Minibinder variants against a Nitrosomonas PepSY domain-containing protein

The target is a PepSY domain-containing protein from Nitrosomonas: MKKIGSATVFAAVMLLFSFNNAFADSEGLPADRVITAIQTAVAANPGLIHEVEVDQEHGKLIVEIKIIDAKGQKTKVKIDPEKNEVIR

The starting binder is: DNALFFHSSPMAQKMLALVDLLLENIVYVAKSEKEKKRIKKIIEKFEKLKQGKLSFKEFKKYLEEQPPEMKRYKFNQKLIIFLLQVALL

All structures and binding effects here are computed predictions, not laboratory measurements.

Step 1 makes L18A and V29I, and the predicted effect on affinity is detrimental. In the starting design, binder L18 rests on target I35, and binder V29 on target G47, L48 and A70. Alanine removes hydrophobic surface and isoleucine may crowd its site, but the variant has no reliable pose to confirm either effect.

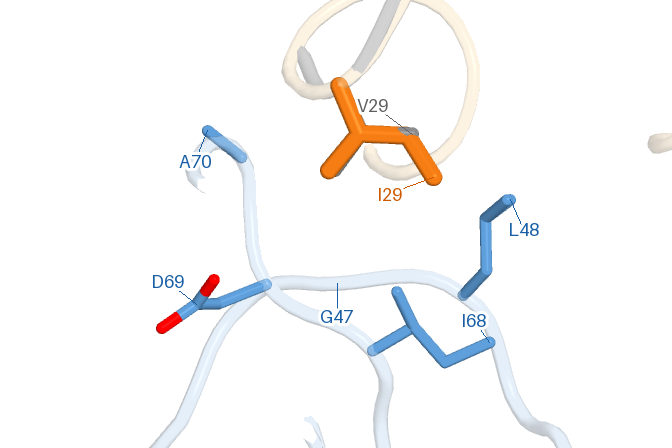
V29I overlaid on the earlier pose near target G47, L48 and A70, with the old side chain gray, the new one orange and target residues blue. Only one of the repeated predictions is pictured each time, with dashes for its possible hydrogen bonds; the text follows the consensus of the predictions, so the two can differ.

In step 2, swapping V29A and Y73E into the running best greatly impairs predicted binding. Binder V29 and Y73 both touch target L48. The variant cannot be placed with confidence, but shrinking one side chain and charging the other plausibly strips that leucine of its nonpolar cover.

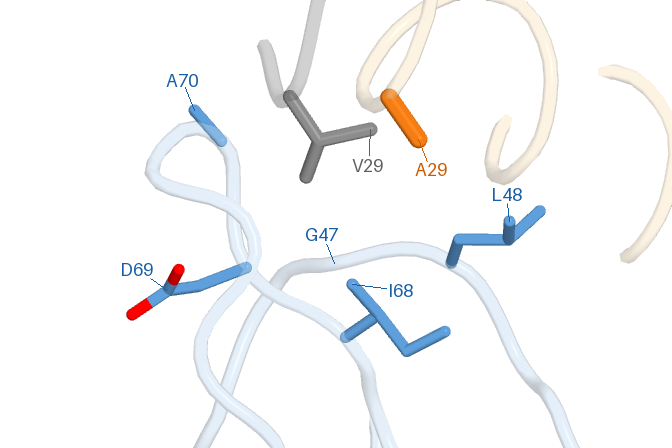
V29A beside target G47, L48 and A70.

With I26L and R72K in step 3, affinity is expected to decrease. Binder I26 sits against target L48, which binder R72 only grazes. Both changes are conservative, and without a trustworthy model of the complex, the contacts do not explain the loss.

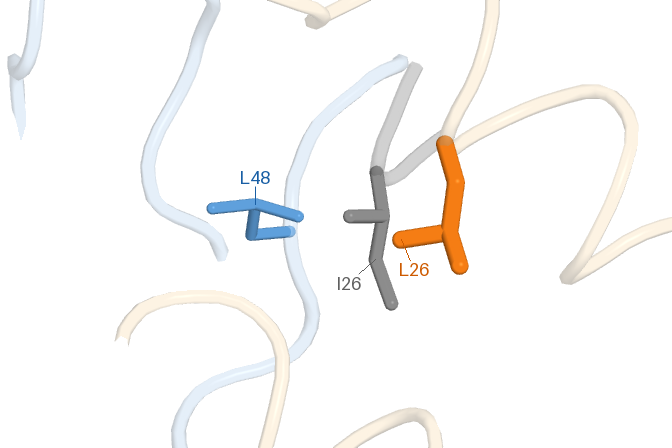
I26L beside target L48.

The predicted effect of N76E and L79F in step 4 is detrimental. Binder N76 hydrogen-bonds to the backbone of target I49, while binder L79 brushes target L15 and I49. The new pose is uncertain, but glutamate lacks asparagine's hydrogen-bond donor, and phenylalanine may need more room than is available.

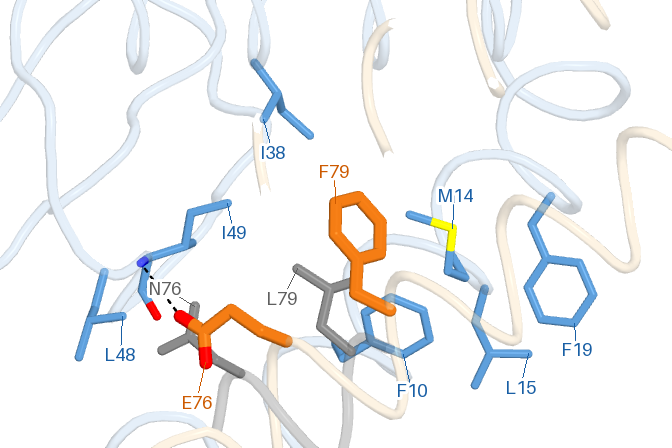
L79F and N76E near target L15, L48 and I49.

Swapped into the running best in step 5, N25S and N76W sharply weaken modelled binding. The binder's two asparagines bond to the target backbone, N25 at G47 and N76 at I49. Serine may be too short and tryptophan too bulky to keep those bonds, though no dependable pose shows this.

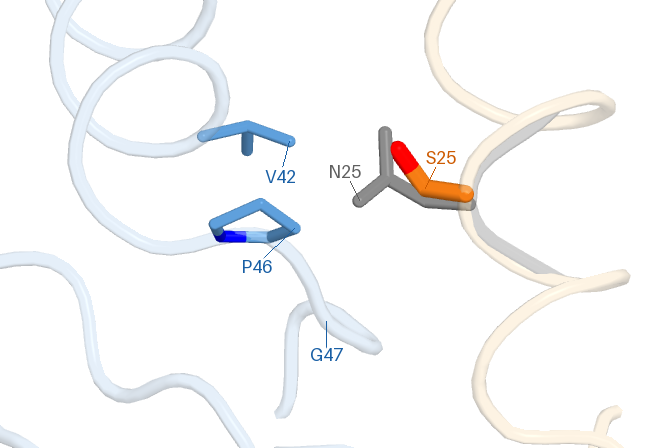
N25S overlaid on the earlier pose near target V42, P46 and G47.

With L18Y and N76F in step 6, affinity is expected to fall steeply. Phenylalanine has no side-chain group to bond with the backbone of target I49, and tyrosine may fit poorly where binder L18 meets target I35. Both are inferences, since the variant's placement is unresolved.

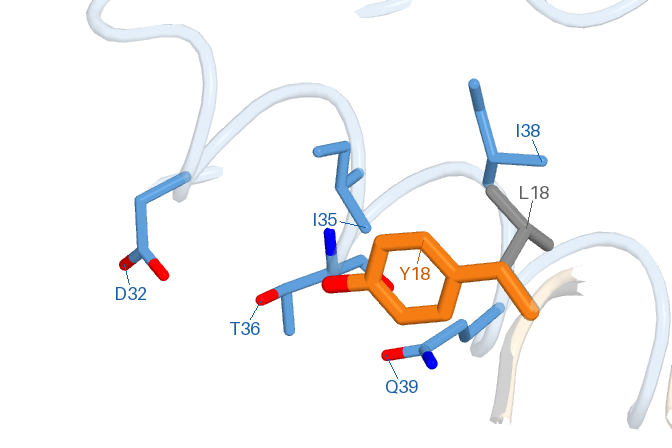
L18Y overlaid on the earlier pose near target I35, I38 and Q39.

Step 7 makes Y28I and L79Y, with a detrimental effect on predicted affinity. The ring of binder Y28 lies against target P46, a favorable aromatic–proline pairing that isoleucine cannot reproduce. Tyrosine at binder position 79 also adds bulk near target I49. No reliable pose separates these possibilities.

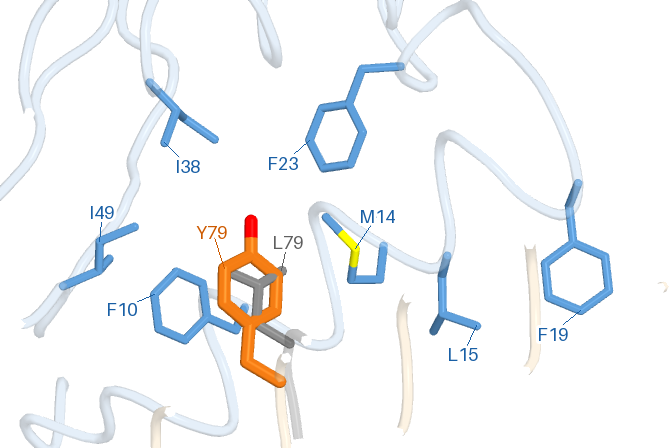
L79Y near target L15, F19 and I49.

In step 8, swapping in N76S and F82K leaves predicted binding about the same. Binder S76 keeps the hydrogen bond to the backbone of target I49, suggesting that a small polar residue suffices. Binder position 82 trades contact with target M14 for a faint touch on L16. As the pose shifts, binder F75 picks up target E51 and V52, while binder I26 leaves target L48. The starting design remains the running best.

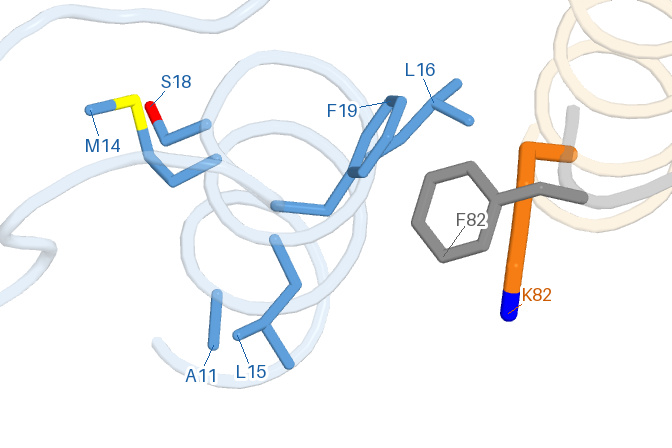
F82K near target M14, L15 and L16.

With L21M and L79R in step 9, affinity is expected to drop greatly. Binder L21 leans on target Q39 and V42, and binder L79 lies near target L15 and I49. Arginine's charge may be costly among those nonpolar neighbors, but the pose is uncertain and methionine could also contribute.

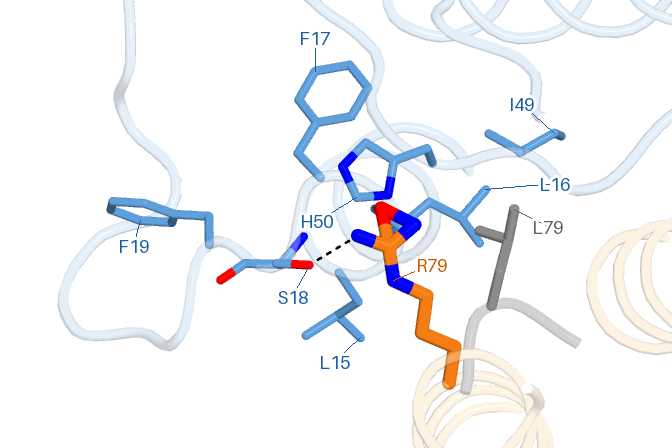
L79R near target L15, F19 and I49.

The predicted effect of K14L and N25H in step 10 is strongly detrimental. Binder K14 forms a salt bridge with target D32 and a hydrogen bond to target T36, and a leucine side chain can make neither. Histidine may also disturb the bond from binder N25 to target G47. The variant has no convincing bound model.

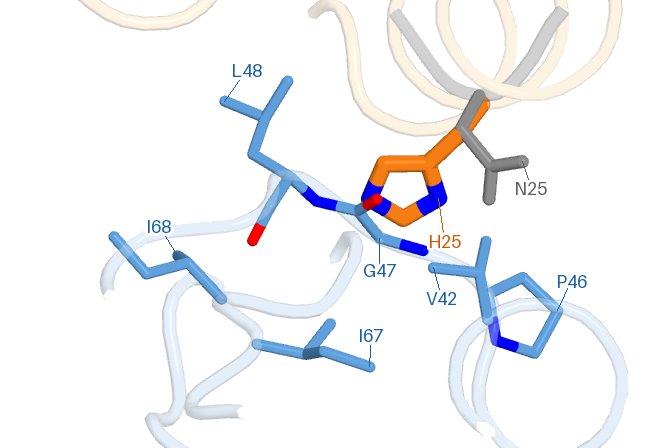
N25H overlaid on the earlier pose near target V42, P46 and G47.

Swapped into the running best in step 11, M15I and F82I boost predicted binding, and both are carried forward. Binder I15 keeps methionine's contact with target I35, while binder position 82 moves from target M14 to A12. The pose shifts, bringing binder F75, N76 and L79 against target T8, L48 and I49, respectively, although binder V29 loses target G47. The compact isoleucines may let the binder settle closer to the target's strand, but neither can be credited alone.

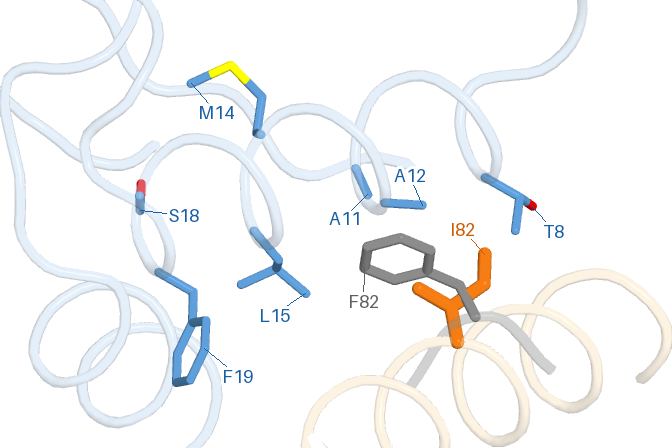
F82I near target A12, M14 and L15.

With Y28W and F75Q in step 12, affinity is expected to decrease. Binder W28 still meets target P46. Binder F75 contacts target A7, T8, I49 and H50, whereas Q75 lies against target G5 and V9. That rearrangement or a poorer fit of the larger ring at 28 could be responsible.

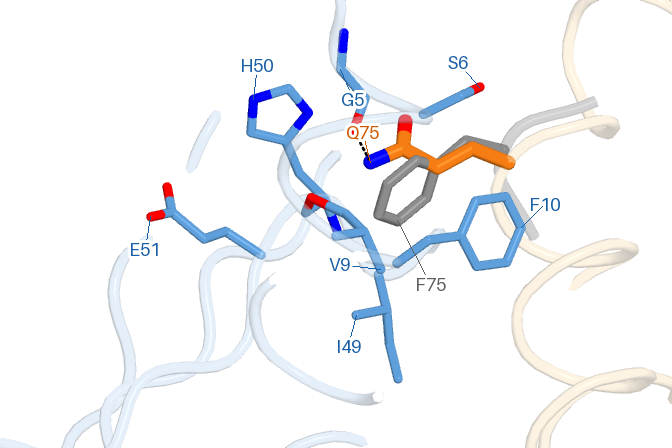
F75Q near target G5, V9, I49 and H50.

Step 13 makes I26M and L89Q, and the predicted effect is beneficial, so both join the running best. Binder M26 stays on target L48, where its flexible chain may fit more closely. Binder L89 touches target F19, but Q89 has no steady partner and may suit solvent better. Binder K14 also gains contact with target I35, and binder V29 regains target G47.

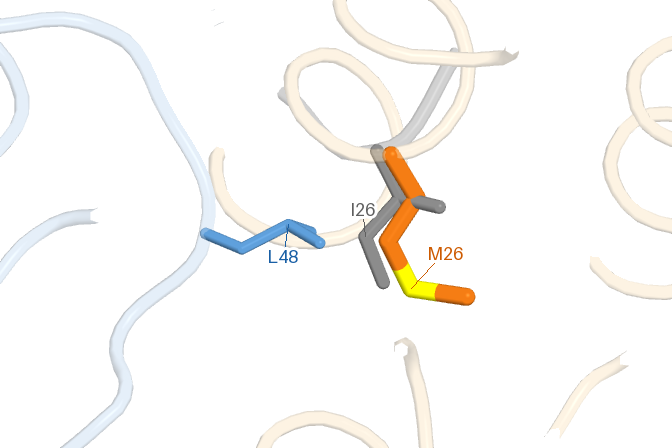
I26M beside target L48.

In step 14, swapping in M11F and N76Y severely impairs modelled binding. Binder M11 rests on target D32, while binder N76 fits against target L48 and I49 and bonds to the latter's backbone. The variant cannot be positioned reliably. Every aromatic tried at 76 accompanies a large loss, suggesting a tight site, though each comes with a second change.

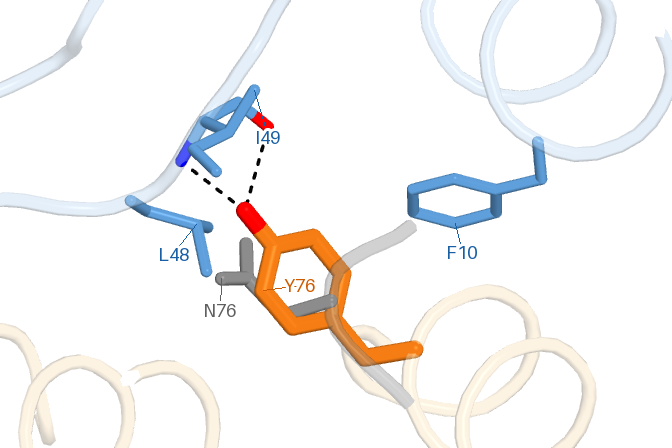
N76Y near target F10, L48 and I49.

With L22I and F75T in step 15, affinity is expected to increase, and the pair is carried forward. Binder I22 preserves leucine's contact with target I49. In the preceding design, binder F75 lies across target I49, H50 and E51, whereas T75 only skims the first two. The ring appears dispensable, but the contacts do not explain the gain.

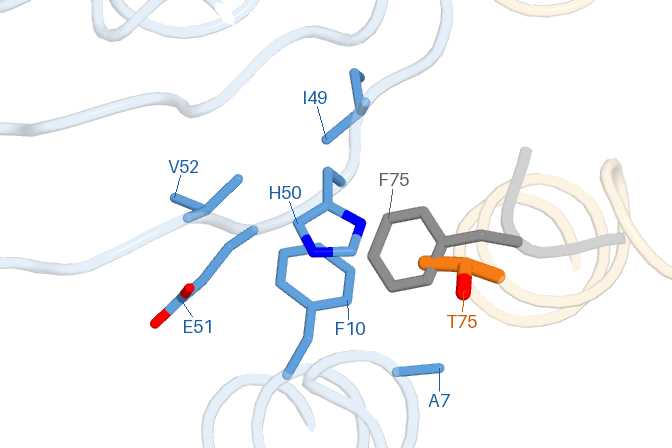
F75T near target I49, H50 and E51.

The predicted effect of Y28E and V86A in step 16 is detrimental. Binder Y28 covers target P46 and A70, but E28 holds neither, and binder N25 loses its bond to the backbone of target G47. Binder position 86 has no steady contact before or after, so losing the ring is the likelier cause.

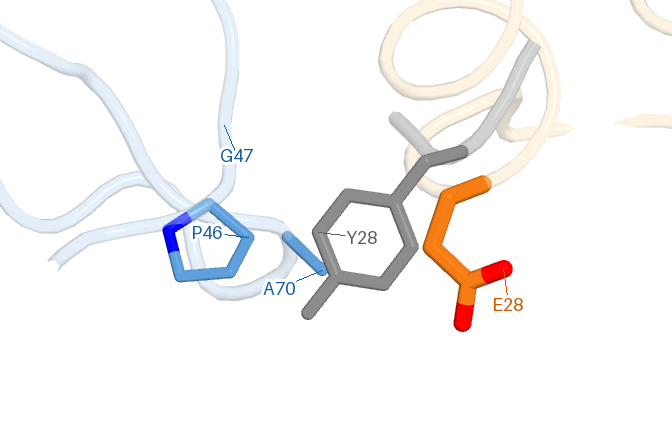
Y28E near target P46, G47 and A70.

Swapped into the running best in step 17, T75K and I82S hardly alter predicted binding and are not kept. Binder K75 lies against target H50 and hydrogen-bonds to it. Binder S82 touches target F10, where I82 by now has no lasting partner. Added contacts at these positions seem to bring little net benefit.

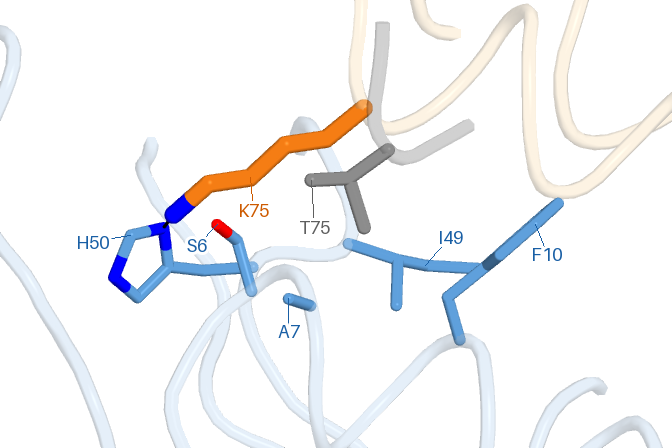
T75K near target F10, I49 and H50.

With L21K and V86L in step 18, affinity is expected to stay about level, and the running best stands. Binder K21 gives up leucine's packing against target Q39 and V42, only brushing V42 and A43, and binder N25 loses its bond to target G47. A new hydrophobic contact between binder L86 and target F17 may compensate.

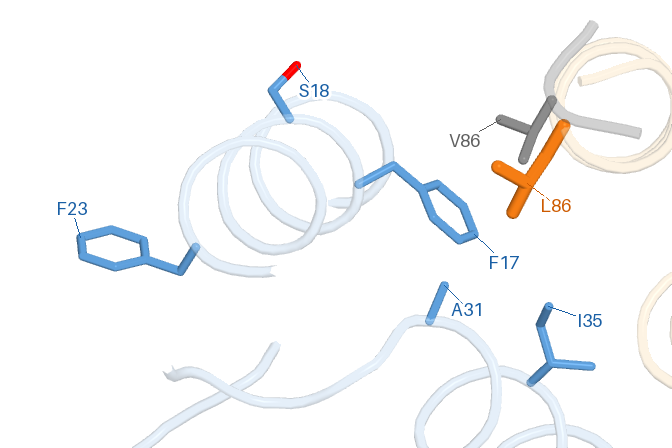
V86L near target F17, S18 and F23.

Step 19 makes L21S and M26V, and the predicted effect is detrimental. Binder S21 loses target Q39 and V42, and the bond from binder N25 to target G47 again disappears. Binder V26 still touches target L48, now joined by binder R72, but this apparently does not make up for the two smaller side chains.

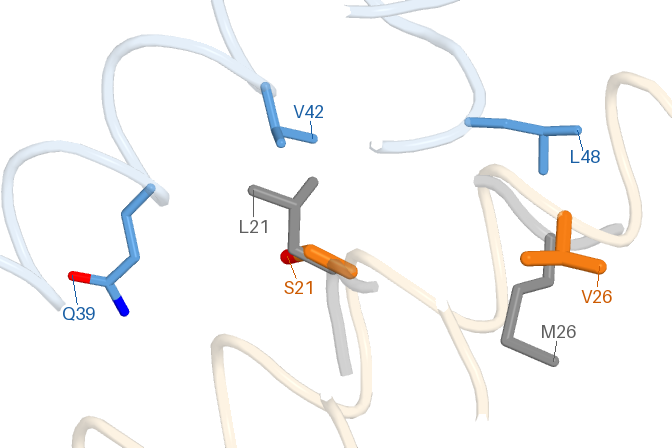
M26V and L21S near target Q39, V42 and L48.

The overall best is the design from step 15, which carries M15I, L22I, I26M, F75T, F82I and L89Q and is predicted to bind far better than the start: DNALFFHSSPMAQKILALVDLILENMVYVAKSEKEKKRIKKIIEKFEKLKQGKLSFKEFKKYLEEQPPEMKRYKTNQKLIIILLQVALQ

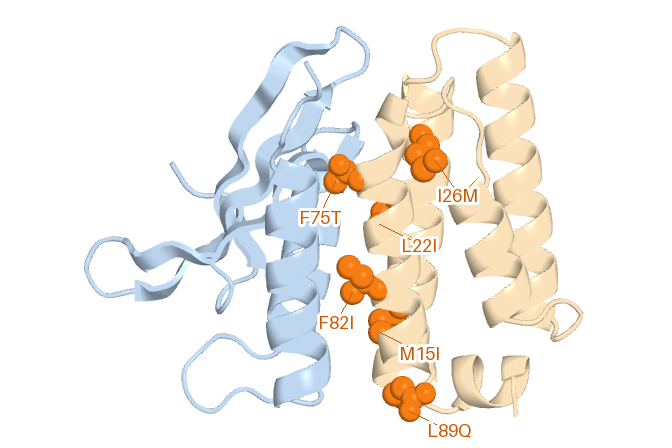
The whole final complex, with the target pale blue, the binder pale orange and side chains that differ from the start as orange spheres.

The predictions favor a binder whose second helix lays a hydrophobic face along the target's helix and adjoining strand. Binder M11, I15 and L18 gather around target I35, binder L21 covers target Q39 and V42, and binder I22 and L79 meet target I49. Binder M26, V29 and Y73 surround target L48, and binder Y28 rests on target P46 and A70. Shape seems to matter as well as hydrophobicity: the better designs have isoleucine at 15 and 22, methionine at 26 and tyrosine at 28.

They also favor keeping the polar anchors: binder K14 for target D32 and T36, binder N25 for the backbone of target G47, and a small hydrogen-bonding residue at binder position 76 for the backbone of target I49. Binder positions 75 and 82 are more permissive. The models disfavor aromatics or glutamate at 76, aromatics or arginine at 79, acidic residues at 28 and 73, and very small side chains at 18, 21 and 29. Because every step pairs two changes, each single-position preference remains an inference.